# A nanobody against the AMMECR1 domain of CA_C1420

The target is the AMMECR1 domain of Clostridium acetobutylicum protein CA_C1420: QEKDPYVKLARESLTQYLTTGEAIEEIPDYVTEEMRDLKRGVFVSLKKFGDLRGCIGTIFPVTDNIAEEIIRNAIEAGLNDPRFYEVGKDELVDIDFSVDVLDEPESATREELDPKKYGVIVTHGRKKGLLLPNLEGVNTVEEQLEIALEKADIDSHEDYTIEKFMVTRHKES

The starting binder is a 115-residue nanobody: QLQLVESGGGLVQAGGSMRLSCAASRNILLYGMGWHRQAPGKQRELVAKIFDSATDYADSVKGRFTISRDNTKNTVYLQMNSLKVEDTAVYYCAARLDGGKGPYWGQGTQVTVSS

The two are predicted to dock like this:
């Protein structure tokens, strides 16, 4: 059975970088048309024995398409997440990859939010904060917004706008 | 806004053990948590930090101190064993949200190690 191309690419990206020191340059043949054609925010998450080991993503894409975004963010999640030491080549066998692709955000009111179903983006001027949906310990709209505002350094008394988005998750298992 | 309250400090003899607690006013799952200390006349220094299950320690306390968290109680602990006089300091709990304002600090709790 063929593996999901999103997580396959994420694993190959980090593996190649750890073994050779160079990122993938030629997009593999198994990459889908969607991955080559669409620009989306992407988060790559690494888990080791059920615990978070690294997670880096982009709300707004910084590359030309999902495939390139995955390639970039897999390396970032493995090496440049400041909460964790760099992933070692020998750890890869114990790591589960997942890739979250963010749908385009849409404007939302507080009543339209659901912290399990939707992520949120809060904006005031140039300050933006994002929180993914369905995070453990984030159970109410109030909690979700409070944390997103804190990440953006937006005072709760400032006027801010809210967008919501869904996430399509790709997992190796 | 997140508030932190330390407890558990006091007087202890060298070689003894002590456990510090830091209670947070809300869910700490998304925060990096840490303990810092400030001895008289010295700068505040990092002692230990934890995010999820990942921990890191200052060299001076490795093998003697253990940081842990209980997410159901929104509490972080510092277990201090084999205490030395040089561990005497005010210990501060700190929290940092990635990409956010911070760190947030507690009020501190005094630990005094007598010989």
């Amino acid at each position: 059975q063929e593996k999901d191309p999103y997580v396959k690419l994420a694993r190959e990206s980090l593996t190649q970088y750890l073994t050779t020191g160079e990122a993938i340059e030629e997009i593999p043949d198994y990459v889908t048309e969607e991955m080559r054609d669409l620009k989306r925010g992407v988060f790559v998450s690494l888990k080791k024995f059920g615990d978070l080991r690294g997670c880096i993503g982009t709300i707004f894409p910084v590359t030309d398409n999902i495939a390139e975004e995955i390639i970039r963010n897999a390396i970032e999640a493995g090496l440049n997440d400041p909460r964790f030491y760099e992933v070692g080549k020998d750890e890869l066998v114990d790591i589960d990859f997942s890739v979250d692709v963010l749908d385009e955000p849409e404007s939302a009111t507080r009543e339209e939010l659901d912290p399990k179903k939707y992520g949120v983006i809060v904006t005031h001027g140039r300050k933006k904060g994002l929180l993914l949906p369905n995070l453990e310990g984030v159970n109410t709209v109030e909690e979700q917004l409070e944390i997103a505002l804190e990440k953006a350094d937006i005072d709760s008394h400032e006027d801010y706008t809210i967008e919501k988005f869904m996430v399509t998750r790709h997992k190796e298992s | 806004q997140l508030q932190l309250v330390e407890s558990g400090g006091g007087l202890v003899q060298a070689g003894g053990s002590m456990r510090l607690s830091c209670a947070a006013s809300r869910n700490i799952l998304l925060y990096g948590m840490g303990w810092h200390r400030q001895a008289p006349g010295k700068q505040r220094e990092l002692v230990a930090k934890i995010f999820d299950s990942a921990t890191d320690y200052a060299d001076s306390v490795k093998g003697r101190f253990t940081i842990s968290r209980d997410n159901t109680k929104n509490t972080v602990y510092l277990q201090m064993n084999s205490l030395k006089v040089e561990d005497t300091a005010v210990y501060y709990c700190a929290a940092r949200l990635d990409g956010g304002k911070g760190p947030y600090w507690g009020q501190g709790t005094q630990v005094t190690v007598s010989s």

The site on the target spans strand residues Asp51 and Leu52, helix residues Glu146, Ile147, Glu150 and Lys151, and loop residues Arg83, Phe84, Glu136, Gly137, Val138 and Asp153. Numbering runs sequentially along each chain, without an antibody scheme.

All structures and outcomes here are computed predictions, not measurements. Each mutant makes swaps in the working design, the best binder so far, and is compared with it.

## Phe51Glu

Binder Phe51, in CDR2, has no assignable contacts, because the starting design cannot be placed reliably on the target. Against that design, Phe51Glu likely loses on predicted binding. Its placement is also uncertain, so contacts offer no explanation.

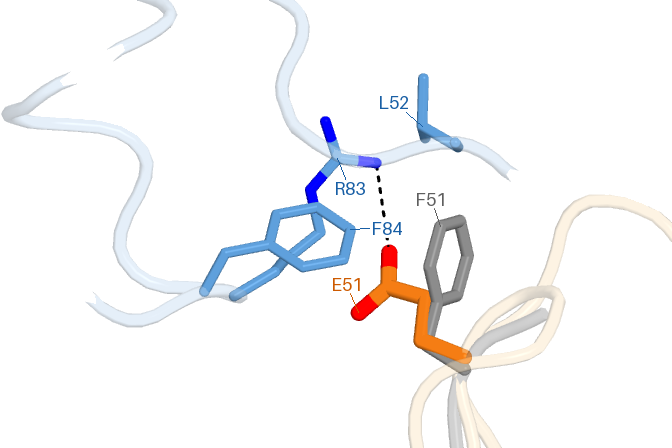
Phe51Glu is shown with target Leu52, Arg83 and Phe84, with the old side chain gray, the new one orange and target residues blue. Each close-up shows one of several predicted models, with close polar atoms joined by dashes; some don't hold up in repeat predictions, and the text doesn't count them.

## Leu30Val, Tyr31His and Gly99Lys

This mutant changes Leu30 and Tyr31 in CDR1 and Gly99 in CDR3, none with known partners. Its predicted grip is looser than before. It too lacks a dependable pose, and the loss cannot be traced to one swap.

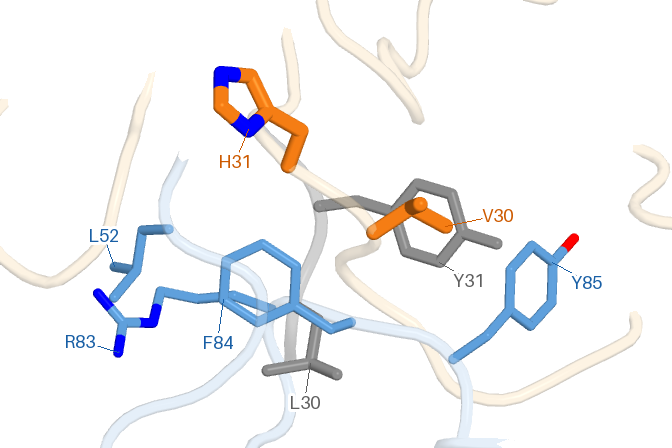
Leu30Val and Tyr31His are shown with target Leu52, Arg83, Phe84 and Tyr85, the old binder overlaid on the new pose.

## Asp52Ser

Binder Asp52, in CDR2 and likewise without defined contacts, becomes a small, neutral serine. According to the prediction, this mutant binds better, and it becomes the working design.

A credible pose emerges, with Ser52 hydrogen bonding to the backbone of target Leu52 and resting against target Phe84. The swap plausibly relieves repulsion from neighboring target Asp51 while keeping a polar group for the backbone.

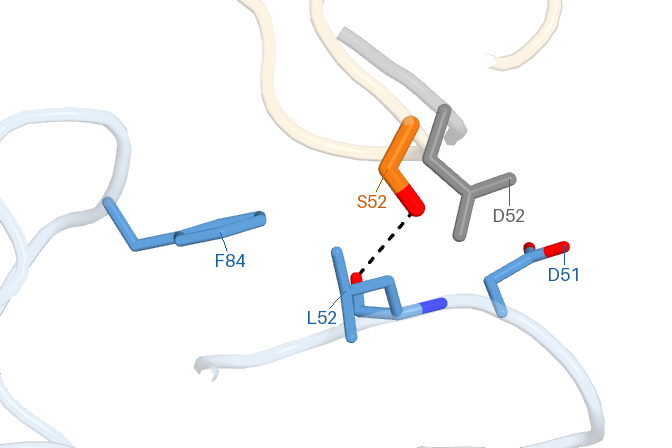
Asp52Ser is shown with target Asp51, Leu52 and Phe84.

## Ala54Asn

Ala54 in CDR2 only grazes target Phe84. With asparagine there, the binder is predicted to be about as tight as the working design, and the swap is not kept. Asn54 lies more fully against Phe84 and binder Leu30 meets target Leu135, with no evident benefit.

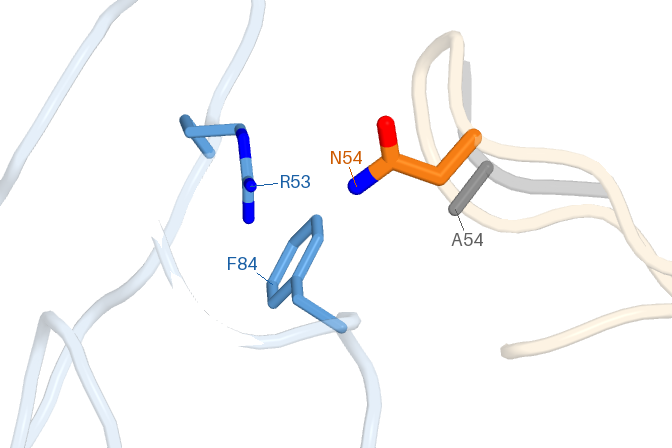
Ala54Asn is shown with target Arg53 and Phe84.

## Leu29Ile, Lys101Arg and Gly102Arg

Leu29 in CDR1 sits against target Glu136. In CDR3, Lys101 leans on target Asp153 and Gly102 has no consistent partner. Together the swaps likely tie on modelled binding, and none is carried forward.

Ile29 keeps the Glu136 contact, while both arginines merely brush Asp153. Binder Ser53 gains a hydrogen bond to target Asp51 as Ser52 loses its bond to target Leu52, so gains and losses may cancel.

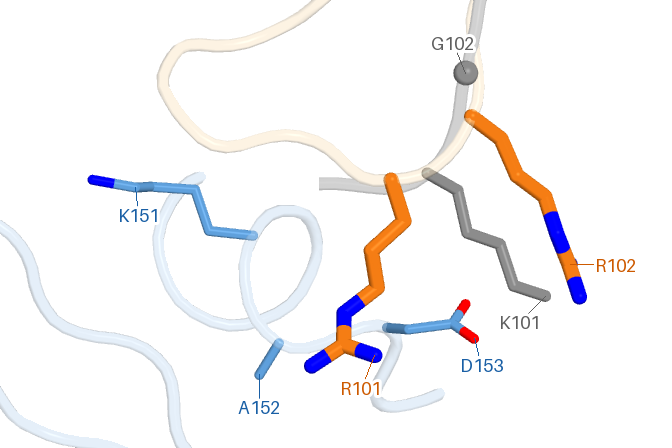
Lys101Arg and Gly102Arg are shown with target Lys151, Ala152 and Asp153, the old binder overlaid on the new pose.

## Tyr31His

Tyr31 in CDR1 hydrogen bonds to target Glu150. The histidine mutant's computed grip is no tighter or looser than before, and tyrosine stays. His31 bonds to the same glutamate, suggesting that either polar ring can fill the role.

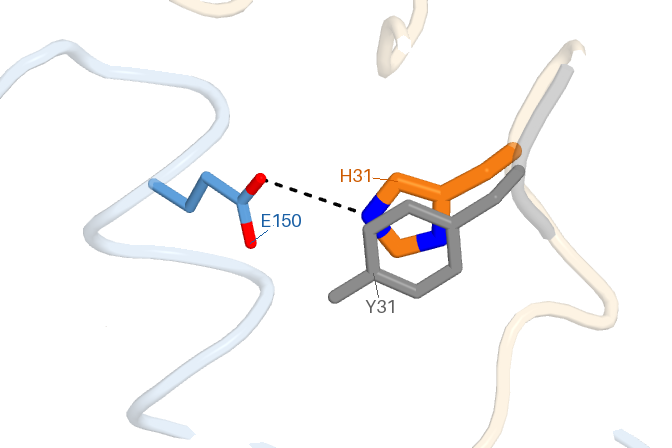
Tyr31His is shown with target Glu150.

## Ser53Gly

Ser53 in CDR2 rests against target Asp51. The glycine mutant is predicted to bind slightly better, and it becomes the working design.

Gly53 hardly reaches Asp51, while binder Leu30 and Ala54 settle against target Leu135 and Phe84, respectively. Removing the side chain may let the loop seat a little more easily in this background.

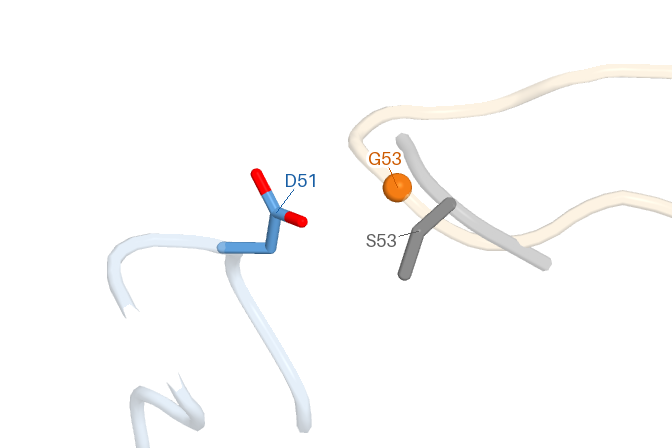
Ser53Gly is shown with target Asp51.

## Gly32Phe

Gly32 in CDR1 makes no lasting contact with the target. Phenylalanine there gives a binder expected to be about as tight as the working design, which stays unchanged.

Phe32 lies against target Arg83, binder Asp98 forms a salt bridge with that arginine, and binder Gln1 gains a backbone hydrogen bond with target Glu146. Aromatic rings generally pair well with arginine, so these contacts leave the tie unexplained.

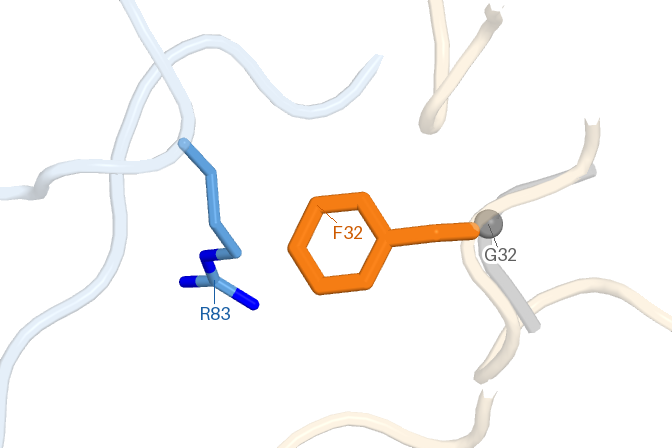
Gly32Phe is shown with target Arg83.

## Leu29Thr, Gly32Phe and Gly102Arg

Binder Leu29 touches target Glu136, while Gly32 and Gly102 have no regular partners. Against the working design, this mutant wins on predicted binding by a large margin, and all three swaps are carried forward.

Thr29 stays against Glu136, Phe32 and Asp98 again engage target Arg83, and Arg102 skims target Glu150. Binder Arg26 and Tyr31 lose their salt bridge and hydrogen bond to Glu150, and Leu30 leaves target Leu135. Since Gly32Phe alone ties, the gain needs at least one of the other swaps, but the contacts do not show which or why.

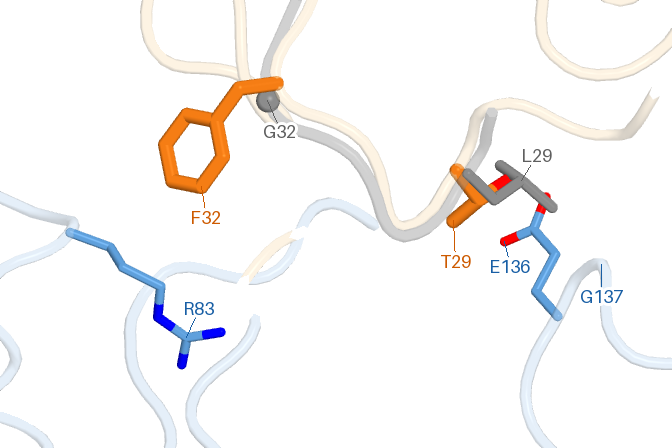
Leu29Thr and Gly32Phe are shown with target Arg83, Glu136 and Gly137.

## Thr29Glu

Thr29 in CDR1 lies against target Glu136. With glutamate in its place, the modelled grip is looser, and threonine stays. Glu29 still touches Glu136, so repulsion between the acids probably outweighs the new contacts between binder Gln1 and target Glu146.

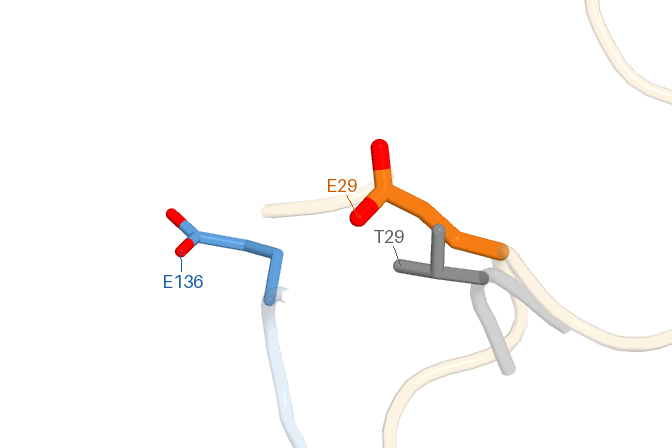
Thr29Glu is shown with target Glu136.

## Asn27Leu, Ser52Tyr and Asp98Gln

Asn27 in CDR1 rests on target Gly137. Ser52 in CDR2 bonds to the backbone of target Leu52 and nestles against it and Phe84. Asp98 in CDR3 makes a salt bridge with target Arg83 and a backbone hydrogen bond with target Lys151. According to the prediction, the triple mutant binds far worse, and it is set aside.

No reliable pose remains. Tyrosine may crowd the space that serine fits, and glutamine cannot form a salt bridge, but the individual effects are not separated.

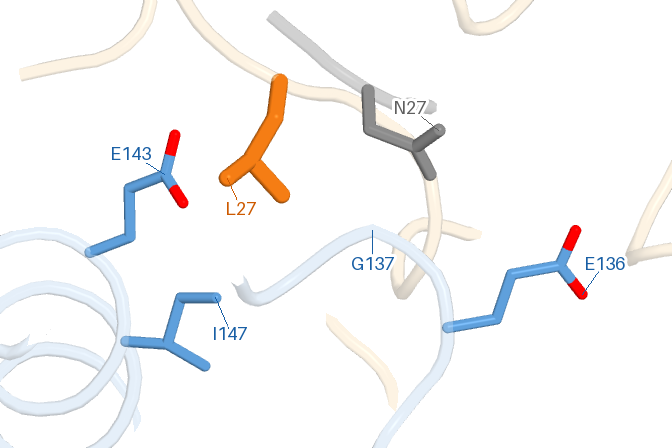
Asn27Leu is shown with target Glu136, Gly137, Glu143 and Ile147.

## Ser52Asp

This swap restores aspartate where binder Ser52 meets target Leu52 and Phe84. The result is a looser predicted binder than the working design, so serine stays.

Asp52 keeps the backbone hydrogen bond but puts its negative charge beside target Asp51. Binder Phe51 also loses contact with target Arg83, although Arg26 regains target Glu150. Swaps in both directions thus point to charge repulsion as the likely cost of aspartate.

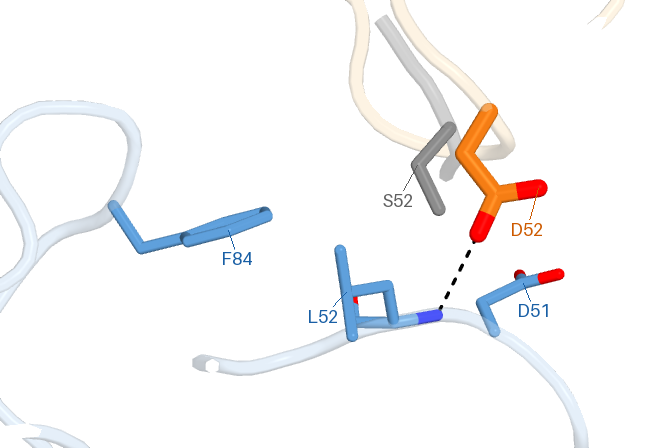
Ser52Asp is shown with target Asp51, Leu52 and Phe84.

## Gly53Ser

Gly53 in CDR2 is only just in contact with target Asp51. Restoring serine likely ties on computed binding, and glycine stays. Ser53 sits more closely against Asp51 with no other contact changes, so glycine's earlier edge seems marginal or dependent on background.

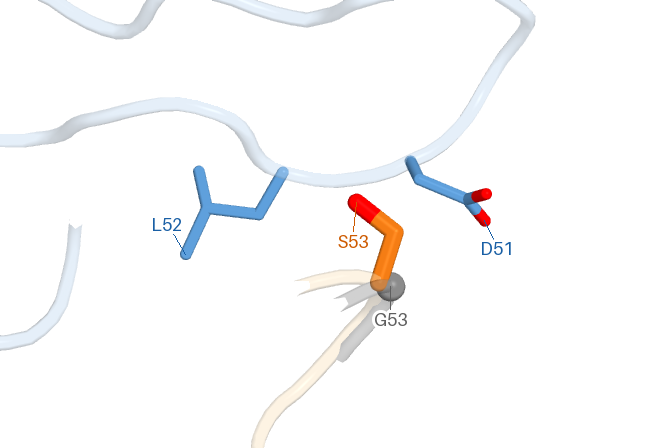
Gly53Ser is shown with target Asp51 and Leu52.

## Gly99Lys

Gly99 in CDR3 lightly touches target Lys151. The lysine mutant's predicted grip is looser than before, and it is dropped.

Lys99 finds no stable partner. Binder Asp98 loses its salt bridge to target Arg83, Leu97 leaves target Lys151, and Ser52 leaves target Phe84. CDR1 gains contacts with target Glu150 and Val138, apparently too little to compensate. A long, positive side chain near Lys151, or the loss of glycine's flexibility, may displace CDR3.

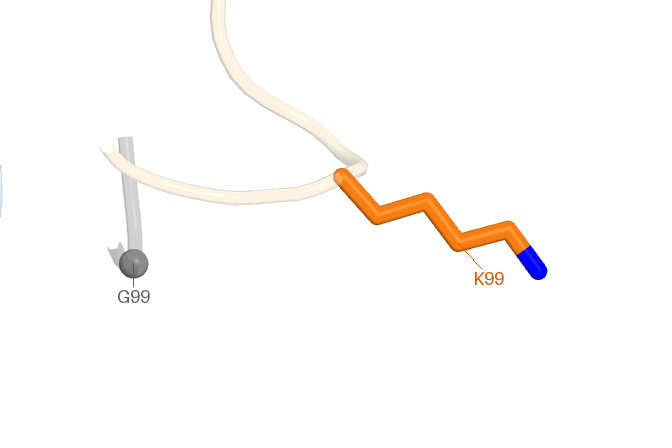
Gly99Lys is shown with the old binder overlaid on the new pose and no target residue near enough to draw.

## Gly100Ala

Gly100 in CDR3 makes glancing contact with target Glu150. The alanine mutant is predicted to bind worse, and glycine stays. Ala100 presses against Glu150 and no contact is lost, so contacts do not explain the drop. The loop may need a backbone shape that favors glycine.

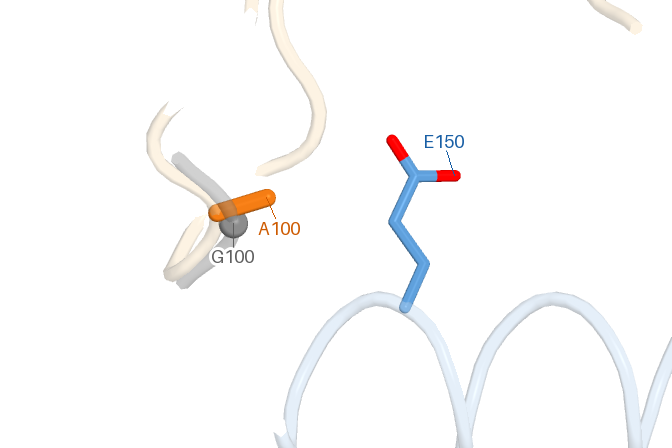
Gly100Ala is shown with target Glu150.

## Thr29Ile, Arg96Lys and Lys101Arg

Thr29 in CDR1 touches target Glu136. In CDR3, Arg96 has no persistent target contact and Lys101 forms a salt bridge with target Asp153. The resulting binder is modelled as about equally tight, and the swaps are not kept.

Ile29 still meets Glu136, Lys96 stays unengaged, and Arg101 keeps the salt bridge while lying against Asp153. Preserving the charges and partners probably accounts for the tie.

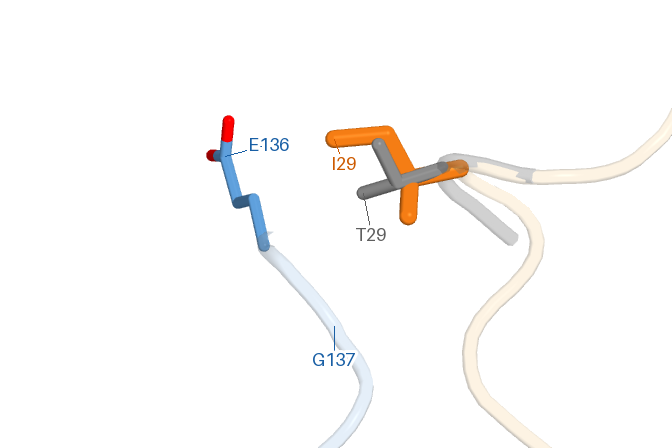
Thr29Ile is shown with target Glu136 and Gly137.

## The resulting design and what the predictions favor

The best design overall carries Leu29Thr, Gly32Phe, Asp52Ser, Ser53Gly and Gly102Arg: QLQLVESGGGLVQAGGSMRLSCAASRNITLYFMGWHRQAPGKQRELVAKIFSGATDYADSVKGRFTISRDNTKNTVYLQMNSLKVEDTAVYYCAARLDGGKRPYWGQGTQVTVSS

It is predicted to bind far better than the start, though confidence in its modelled interface is only moderate.

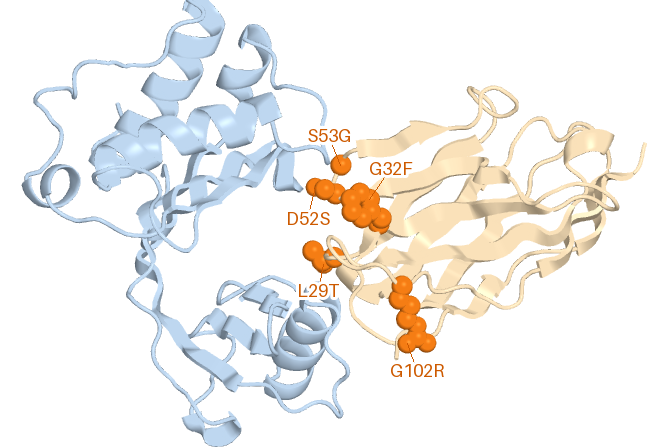
The final complex is shown with the target pale blue, the binder pale orange and side chains that differ from the start as orange spheres.

The clearest predicted preference is for a small, neutral hydrogen-bonding residue at binder position 52, where serine meets the backbone of target Leu52. Nearby, aromatic binder Phe32 and Phe51 and acidic Asp98 gather around target Arg83, with Phe51 also against target Phe84. Phe32 shows a benefit only in company with Thr29 and Arg102, so the predictions favor keeping that set.

Along the target helix, binder Leu30 and Leu97 cover Ile147, Arg26 pairs with Glu146, and Tyr104 hydrogen bonds to Glu150. Binder Asn27 rests on the target loop at Gly137. These roles come from the modelled structure, without single swaps to test them. At binder position 101, either lysine or arginine can pair with target Asp153.

The predictions tolerate His31, Ser53 and Asn54 in the binder where tried, but favor glycine at 99 and 100 over the larger residues tested. They also favor keeping acidic side chains out of binder positions 29 and 52, which face target Glu136 and Asp51.